Substitutions in a minibinder against HypA

An isoleucine on a strand of the target, the hydrogenase nickel incorporation protein HypA, sat in the middle of the binding site. Its side chain met the second helix of a 93-residue minibinder, while its backbone paired with the binder's third strand. All structures here were computed, and each reported effect rests on a prediction about the interface, with nothing measured.

Target sequence: MHETHLIEPIIKGISEHAKKEGGKSVSKVKLKVGEFTGVKEDSLRETFSVLAKGTLLENARLEIVFFLGSRIEVISFDID

Starting binder sequence: QEIVEAVEAESLEEAKRIIRERVKRARRGRENYILILKVPPKIRKYVRKYIEAVVLNGADDPEIQRLMEENPDIIMHLVPTKDGIFRLFIRLQ

Each mutant was made from the running best, initially the starting binder. Its substitutions were carried forward only if it became the new running best.

The first mutant changed binder His77 to Lys and Val79 to Met, both on the third strand. His77 had rested against target Val74, and Val79 against target Phe77 and Ile79. Set against the running best, its predicted binding was far inferior. It could not be placed on the target with confidence. Long, flexible side chains may have fitted poorly along the paired strands, but neither substitution was tested alone.

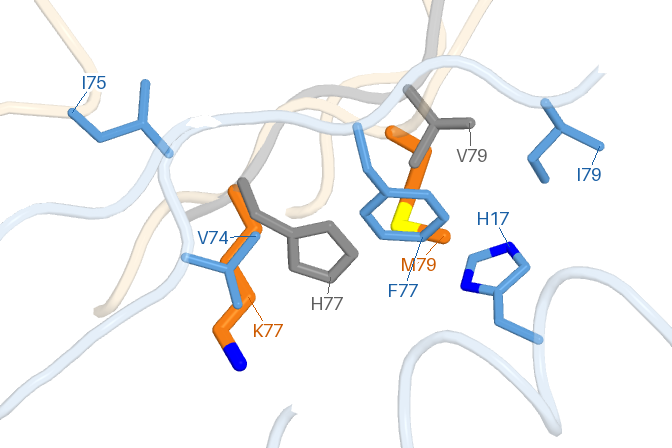
Val79 to Met and His77 to Lys, overlaid on the earlier pose, with old side chains gray, new ones orange and target residues, including Val74, Phe77 and Ile79, blue. These views use one predicted model apiece and draw its polar contacts as dashes; some don't hold up in repeat predictions, and the text doesn't count them.

Next, binder Ile36 was changed to Glu and Phe89 to Tyr. Ile36, on the second strand, had no lasting contact with the target, while Phe89, on the fourth, lay against target His17. Predicted affinity turned out much higher, and this mutant became the running best. Tyr89 kept the packing and added a hydrogen bond to His17, whereas Glu36 stayed out of the interface. Tyrosine adds a hydroxyl without giving up the ring, which plausibly helped, although a contribution from Glu36 could not be excluded.

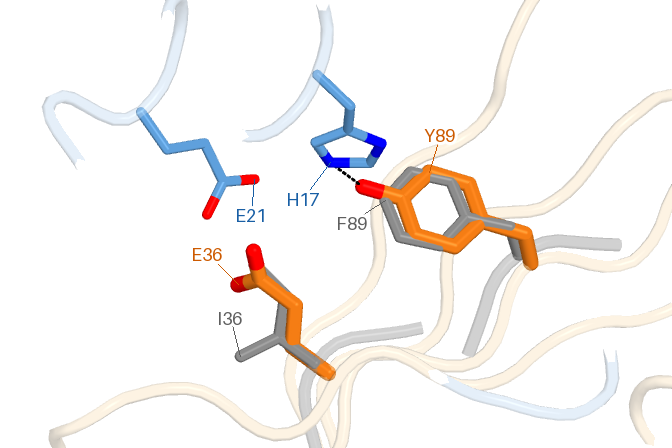
Phe89 to Tyr and Ile36 to Glu, with target His17 and Glu21.

Binder Arg48, on the second helix, formed a salt bridge with target Asp78 and lay near the like charge of target Lys28. With Arg48 changed to Lys, modelled affinity came out far behind the running best. Lys48 kept both relationships, but the binder's third strand lost a backbone hydrogen bond to target Phe77 and packing on target Asp78 and Ile79. New contacts appeared with target Arg71, Glu73 and Phe77. The shorter side chain may have shifted the binder in reaching its partner, so conserving charge need not conserve a pose.

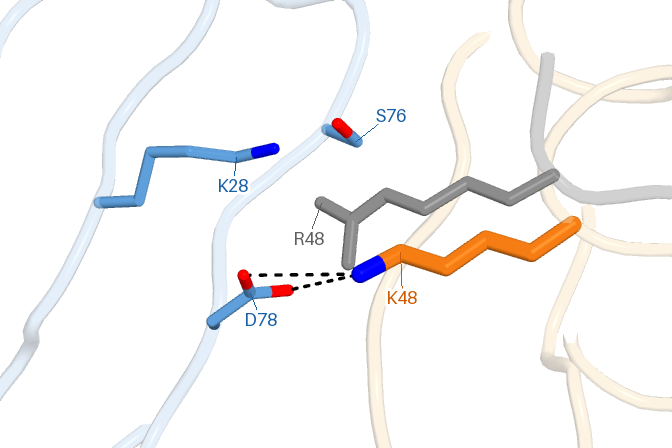
Arg48 to Lys, with target Lys28, Ser76 and Asp78.

Another mutant combined binder Glu52 to Leu with Lys82 to Leu. From the second helix, Glu52 had made a salt bridge to target Lys30, hydrogen bonded to target Ser76 and packed against target Ile75 and Ser76. Lys82, on the third strand, had touched target Asp80. Binding was predicted to be far inferior, and no reliable complex emerged. Leucine cannot make the polar bonds of glutamate, a likely cost, though the two substitutions were not separated.

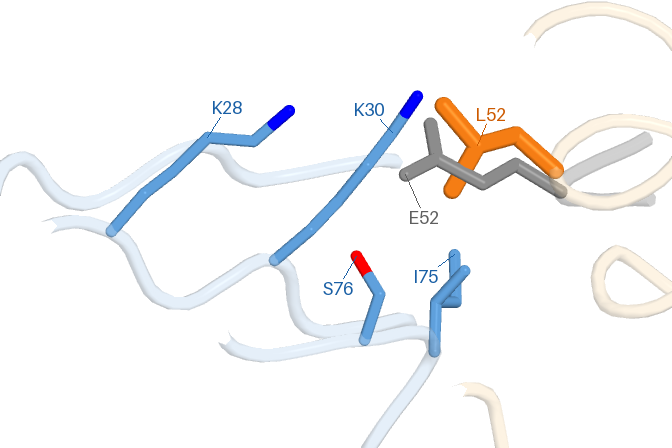
Glu52 to Leu, overlaid on the earlier pose, with target Lys28, Lys30, Ile75 and Ser76.

Binder Met76, on the third strand, only grazed target Val74. Following Met76 to Pro, computed affinity turned out much lower, and the binder's position became uncertain. Proline lacks a backbone NH and restricts the chain's shape, so it probably distorted the strand that paired with the target.

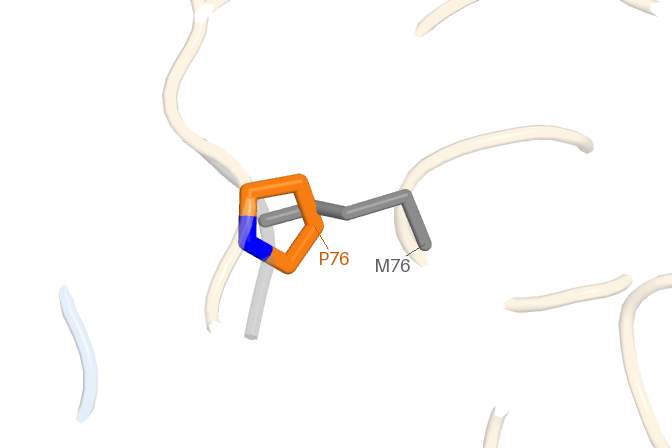
Met76 to Pro, with no target residue near enough to be drawn.

Binder Lys82, which lay against target Asp80, was then changed to Met. This mutant's predicted affinity came out far behind. Met82 touched target Ile79 as well as Asp80, but binder Pro80 lost its contact with target Asp78. Removing a positive charge near an acidic residue may have mattered, although no salt bridge had been seen there.

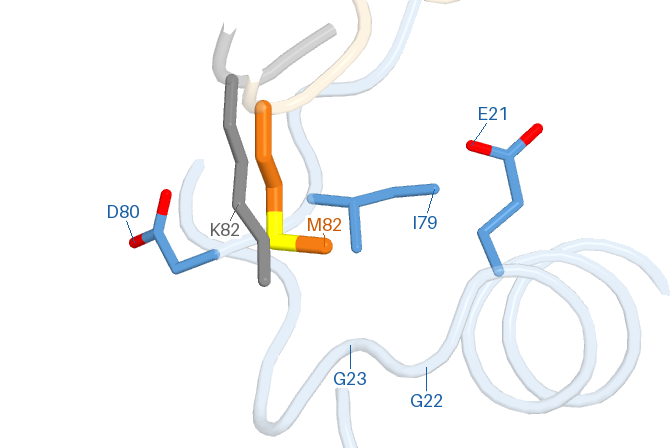
Lys82 to Met, with target Glu21, Ile79 and Asp80.

Binder Glu52 to Tyr was paired with Val55 to Met on the same helix. Glu52 had bonded to target Lys30 and Ser76, while Val55 had packed against target Ile75 and hydrogen bonded through its backbone to target Lys32. Against the running best, modelled binding was far inferior. No dependable pose was found. Two bulkier side chains may have crowded the helix against the target, on top of the loss of the salt bridge.

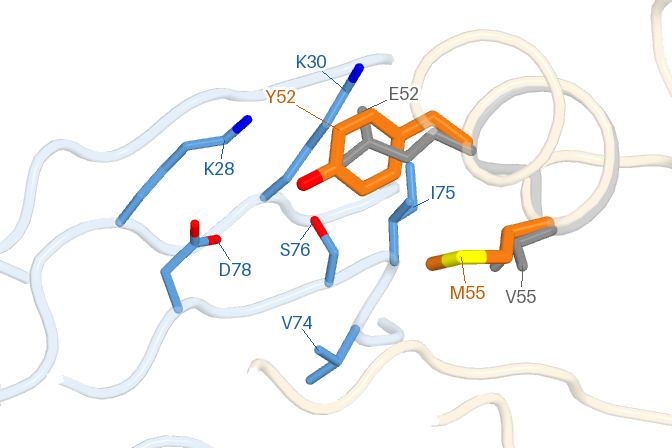
Glu52 to Tyr and Val55 to Met, overlaid on the earlier pose, with target Lys30, Ile75 and Ser76.

The next mutant changed binder Glu52 to Asp and Tyr89 to Thr, altering the partners of target Lys30 and His17 respectively. Expected affinity turned out much lower, and the complex was poorly defined. Aspartate keeps the charge with less reach, and threonine keeps a hydroxyl without the ring. Either might have fallen short of its partner.

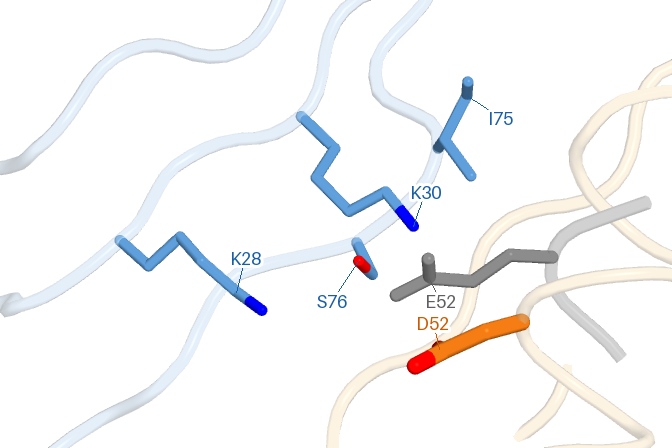
Glu52 to Asp, with target Lys28, Lys30, Ile75 and Ser76.

Binder Glu52 to Tyr was then tried alone, at the position facing target Lys30, Ile75 and Ser76. Its predicted affinity came out far behind the running best, again without a trustworthy pose. This substitution was therefore damaging even with Val55 intact, probably because a large neutral ring could not replace a carboxylate beside the target's lysine.

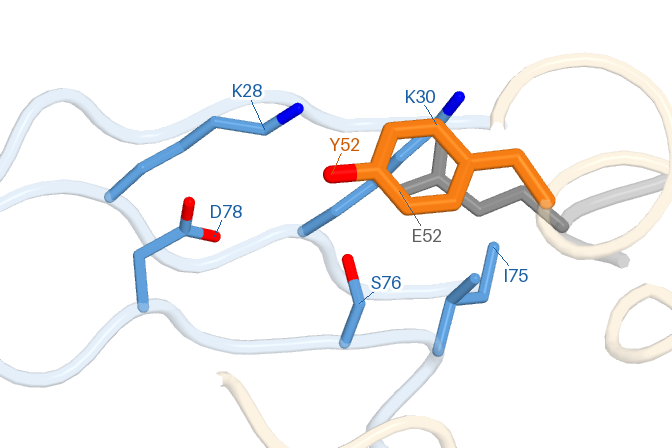
Glu52 to Tyr, overlaid on the earlier pose, with target Lys28, Lys30, Ser76 and Asp78.

Binder Leu56 to Met came with Arg87 to His. Leu56, on the second helix, had nestled against target Lys32, Val65, Phe67 and Ile75, with a backbone hydrogen bond to Lys32. Arg87, on the fourth strand, had formed a salt bridge with target Glu21. The mutant's computed binding was inferior. Met56 kept the backbone bond but packed only against Val65 and Ile75, and His87 made no stable contact. Reduced packing, the missing salt bridge or both could account for the decline.

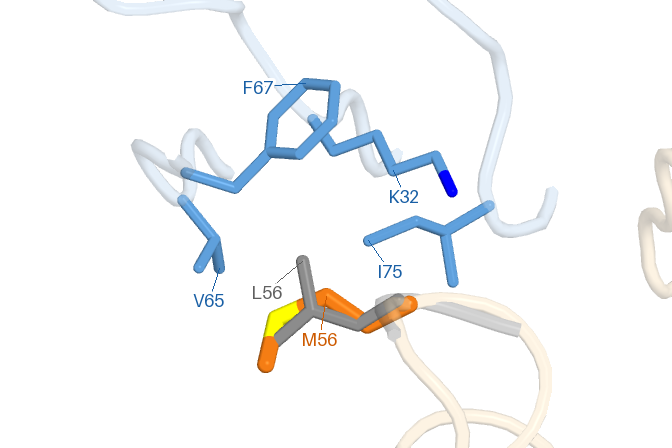
Leu56 to Met, with target Lys32, Val65, Phe67 and Ile75.

The same binder positions, facing the patch around target Val65 and the charge of target Glu21, were changed again: Leu56 to Asp and Arg87 to Tyr. Predicted affinity turned out much lower, and the binder found no convincing placement. Burying a carboxylate against nonpolar side chains is usually costly, and tyrosine cannot supply the salt bridge, so both may have contributed.

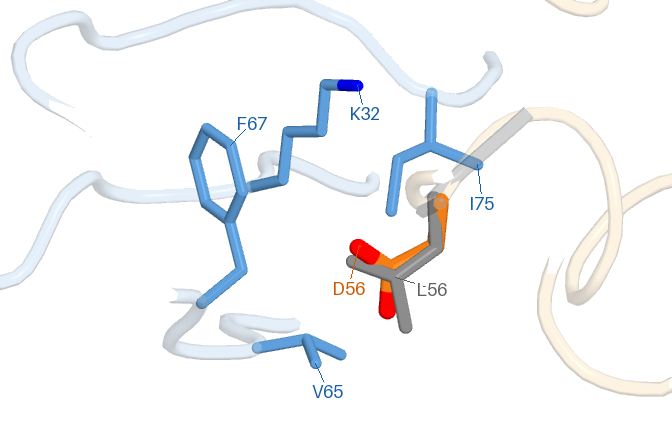
Leu56 to Asp, overlaid on the earlier pose, with target Lys32, Val65, Phe67 and Ile75.

Binder Leu56 to Gly, at that nonpolar patch, was combined with Lys82 to Arg, beside target Asp80. Modelled affinity came out behind the running best. Gly56 retained the backbone bond to target Lys32 but none of the packing, Arg82 still touched Asp80, and binder Glu52 now lay near the like charge of target Glu63. The uncovered patch was a plausible cause, though arginine's share remained unknown.

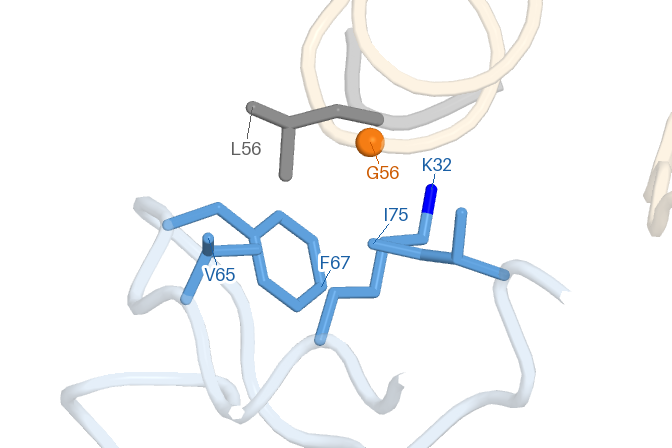
Leu56 to Gly, with target Lys32, Val65, Phe67 and Ile75.

Binder Glu52 to Met and Arg87 to Lys altered the residues that formed salt bridges with target Lys30 and Glu21. Compared with the running best, binding was predicted to be far inferior. No pose could be assigned with confidence. Lysine preserved the charge at position 87, whereas methionine removed it at 52. That loss would fit the other results at Glu52, but it was not isolated here.

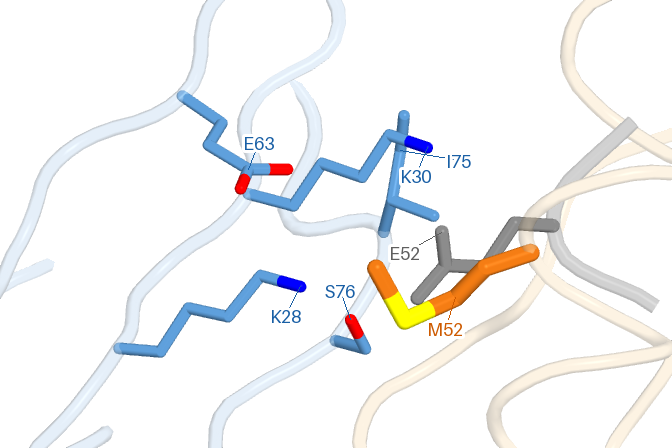
Glu52 to Met, with target Lys28, Lys30, Glu63 and Ser76.

Binder His77, which rested on target Val74, was changed to Trp, and binder Tyr89, the partner of target His17, to Leu. Computed affinity turned out much lower, with the arrangement of the complex left unresolved. Tryptophan may have been too large for its place, and leucine offered neither a ring nor a hydroxyl to His17.

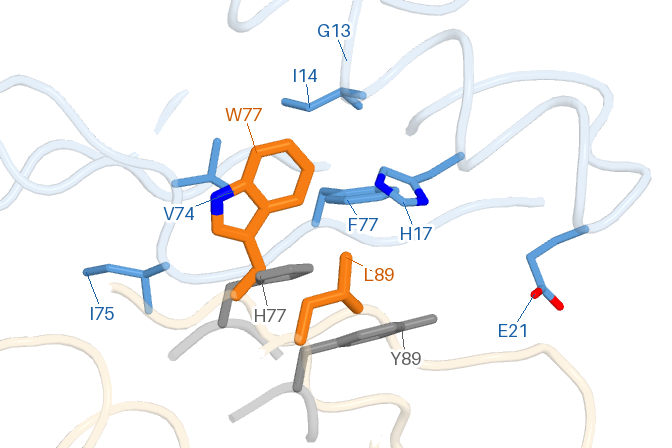
His77 to Trp and Tyr89 to Leu, with target His17, Val74 and Phe77.

On the binder's third strand, Pro80 was changed to Lys and Thr81 to Leu. Pro80 had touched target Asp78, and Thr81 had no persistent partner. Predicted affinity came out ahead, making this the running best. Lys80 kept the Asp78 contact and formed backbone hydrogen bonds with target Phe77 and Ile79, while Leu81 packed against Ile79. Elsewhere, binder Arg48 settled against target Lys28, and binder Glu52 approached target Glu63. Replacing proline frees a backbone NH, which probably extended the strand pairing, though the leucine may have helped too.

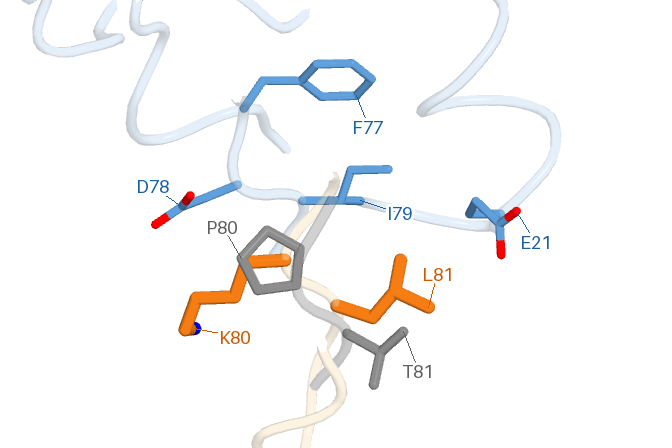
Pro80 to Lys and Thr81 to Leu, with target Phe77, Asp78 and Ile79.

Binder Leu56 to Tyr was joined by Val79 to Phe. In the running best, Leu56 touched target Lys32, Val65 and Ile75, and Val79 touched target Phe77 and Ile79. The mutant's modelled binding was far inferior. Yet both rings kept those contacts: Tyr56 added target Phe67 and a hydrogen bond to the backbone of target Phe66, and Phe79 added target His17 and Glu21. Binder Arg48 did lose its packing on target Lys28, but the contacts did not explain so large a drop.

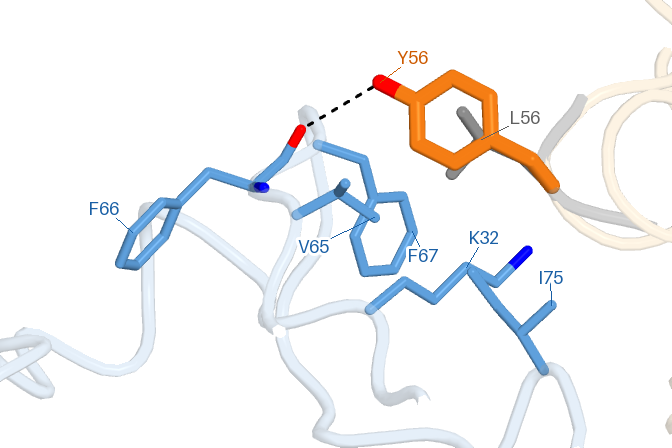
Leu56 to Tyr, with target Lys32, Val65, Phe66, Phe67 and Ile75.

Binder Lys80, whose backbone paired with target Phe77 and Ile79, was changed to Asn, and binder Lys82, beside target Asp80, to Asp. Expected affinity turned out lower. Asn80 kept the backbone bonds and the contact with target Asp78, showing that these did not require lysine. Asp82 lost touch with the target, and binder Arg48 no longer packed against target Lys28. Repulsion between Asp82 and target Asp80 was a reasonable but unproven explanation.

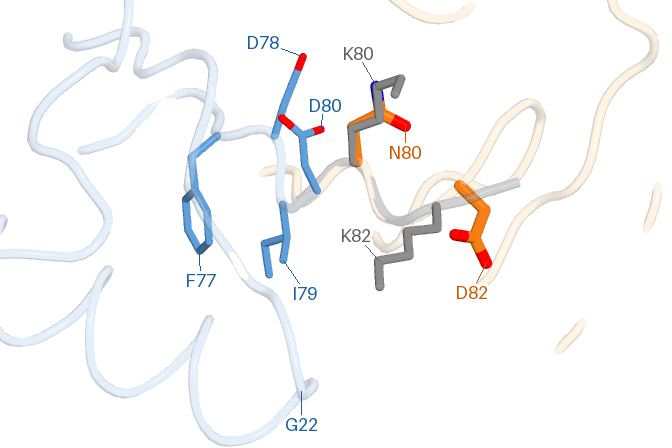
Lys80 to Asn and Lys82 to Asp, with target Phe77, Asp78, Ile79 and Asp80.

Binder Glu52 to Asn was tried with Leu78 to Phe. Glu52 by now bridged both target Lys28 and Lys30. Leu78, on the third strand, lay against target Ser76 and shared backbone bonds with target Ile75 and Phe77. Computed affinity came out far behind the running best, and the binder could not be reliably positioned. Asparagine could not preserve the salt bridges, and phenylalanine may have crowded the paired strands.

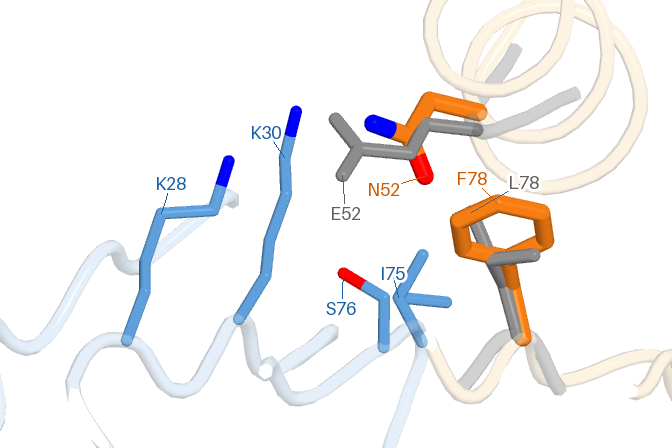
Glu52 to Asn and Leu78 to Phe, with target Lys28, Lys30, Ile75 and Ser76.

Binder Gln93, at the chain's C terminus and without a regular target contact, was changed to Arg. Set against the running best, its predicted binding was superior, and the substitution was kept. Arg93 packed against target Arg71 despite their shared charge. Arginines can stack their flat ends together, but the contacts alone did not establish why this helped.

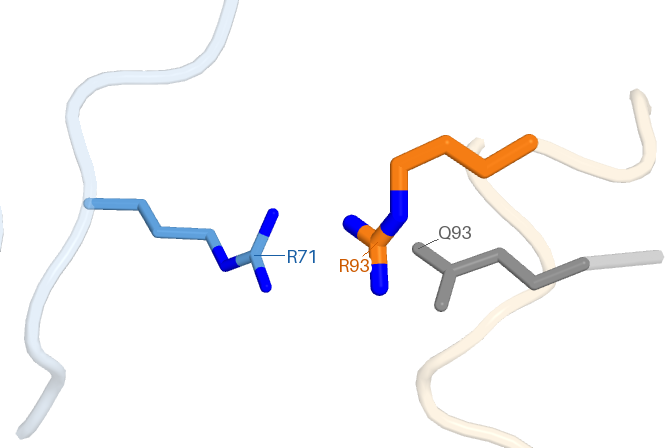
Gln93 to Arg, with target Arg71.

That mutant was the best design overall, predicted to bind far better than the start. It carried Ile36 to Glu, Pro80 to Lys, Thr81 to Leu, Phe89 to Tyr and Gln93 to Arg.

Final binder sequence: QEIVEAVEAESLEEAKRIIRERVKRARRGRENYILELKVPPKIRKYVRKYIEAVVLNGADDPEIQRLMEENPDIIMHLVKLKDGIFRLYIRLR

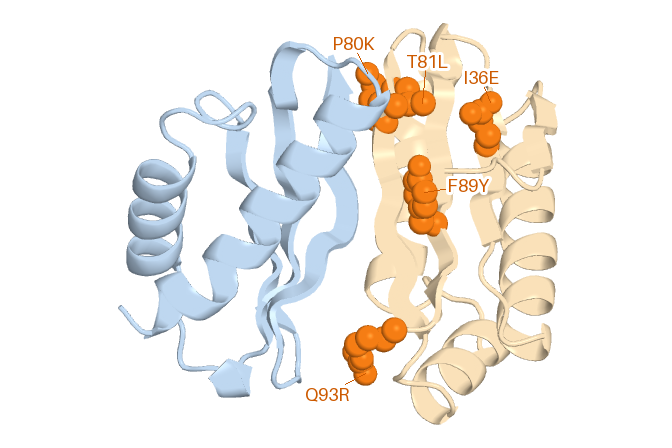
The final complex, with the target pale blue, the binder pale orange and side chains that differ from the start as orange spheres.

Against HypA, the predictions favored a binder strand whose backbone paired with target Ile75, Phe77 and Ile79 through binder positions 78 and 80. Along that binder strand they favored His77, modest nonpolar side chains at 78, 79 and 81, a residue with a backbone NH at 80, and lysine at 82. On the binder's helix, they favored Arg48 opposite target Asp78, Glu52 reaching target Lys28, Lys30 and Ser76, and Val55 and Leu56 covering the patch around target Ile75. Binder Arg87, Tyr89 and Arg93 completed the interface against target Glu21, His17 and Arg71 respectively. Many of these preferences came from paired substitutions and remain tentative.

The predictions disfavored every mutant that replaced binder Glu52, as well as proline at 76, lysine at 48 and methionine at 82. They also disfavored the pair of aromatic rings at binder positions 56 and 79, even though those rings touched more of the target.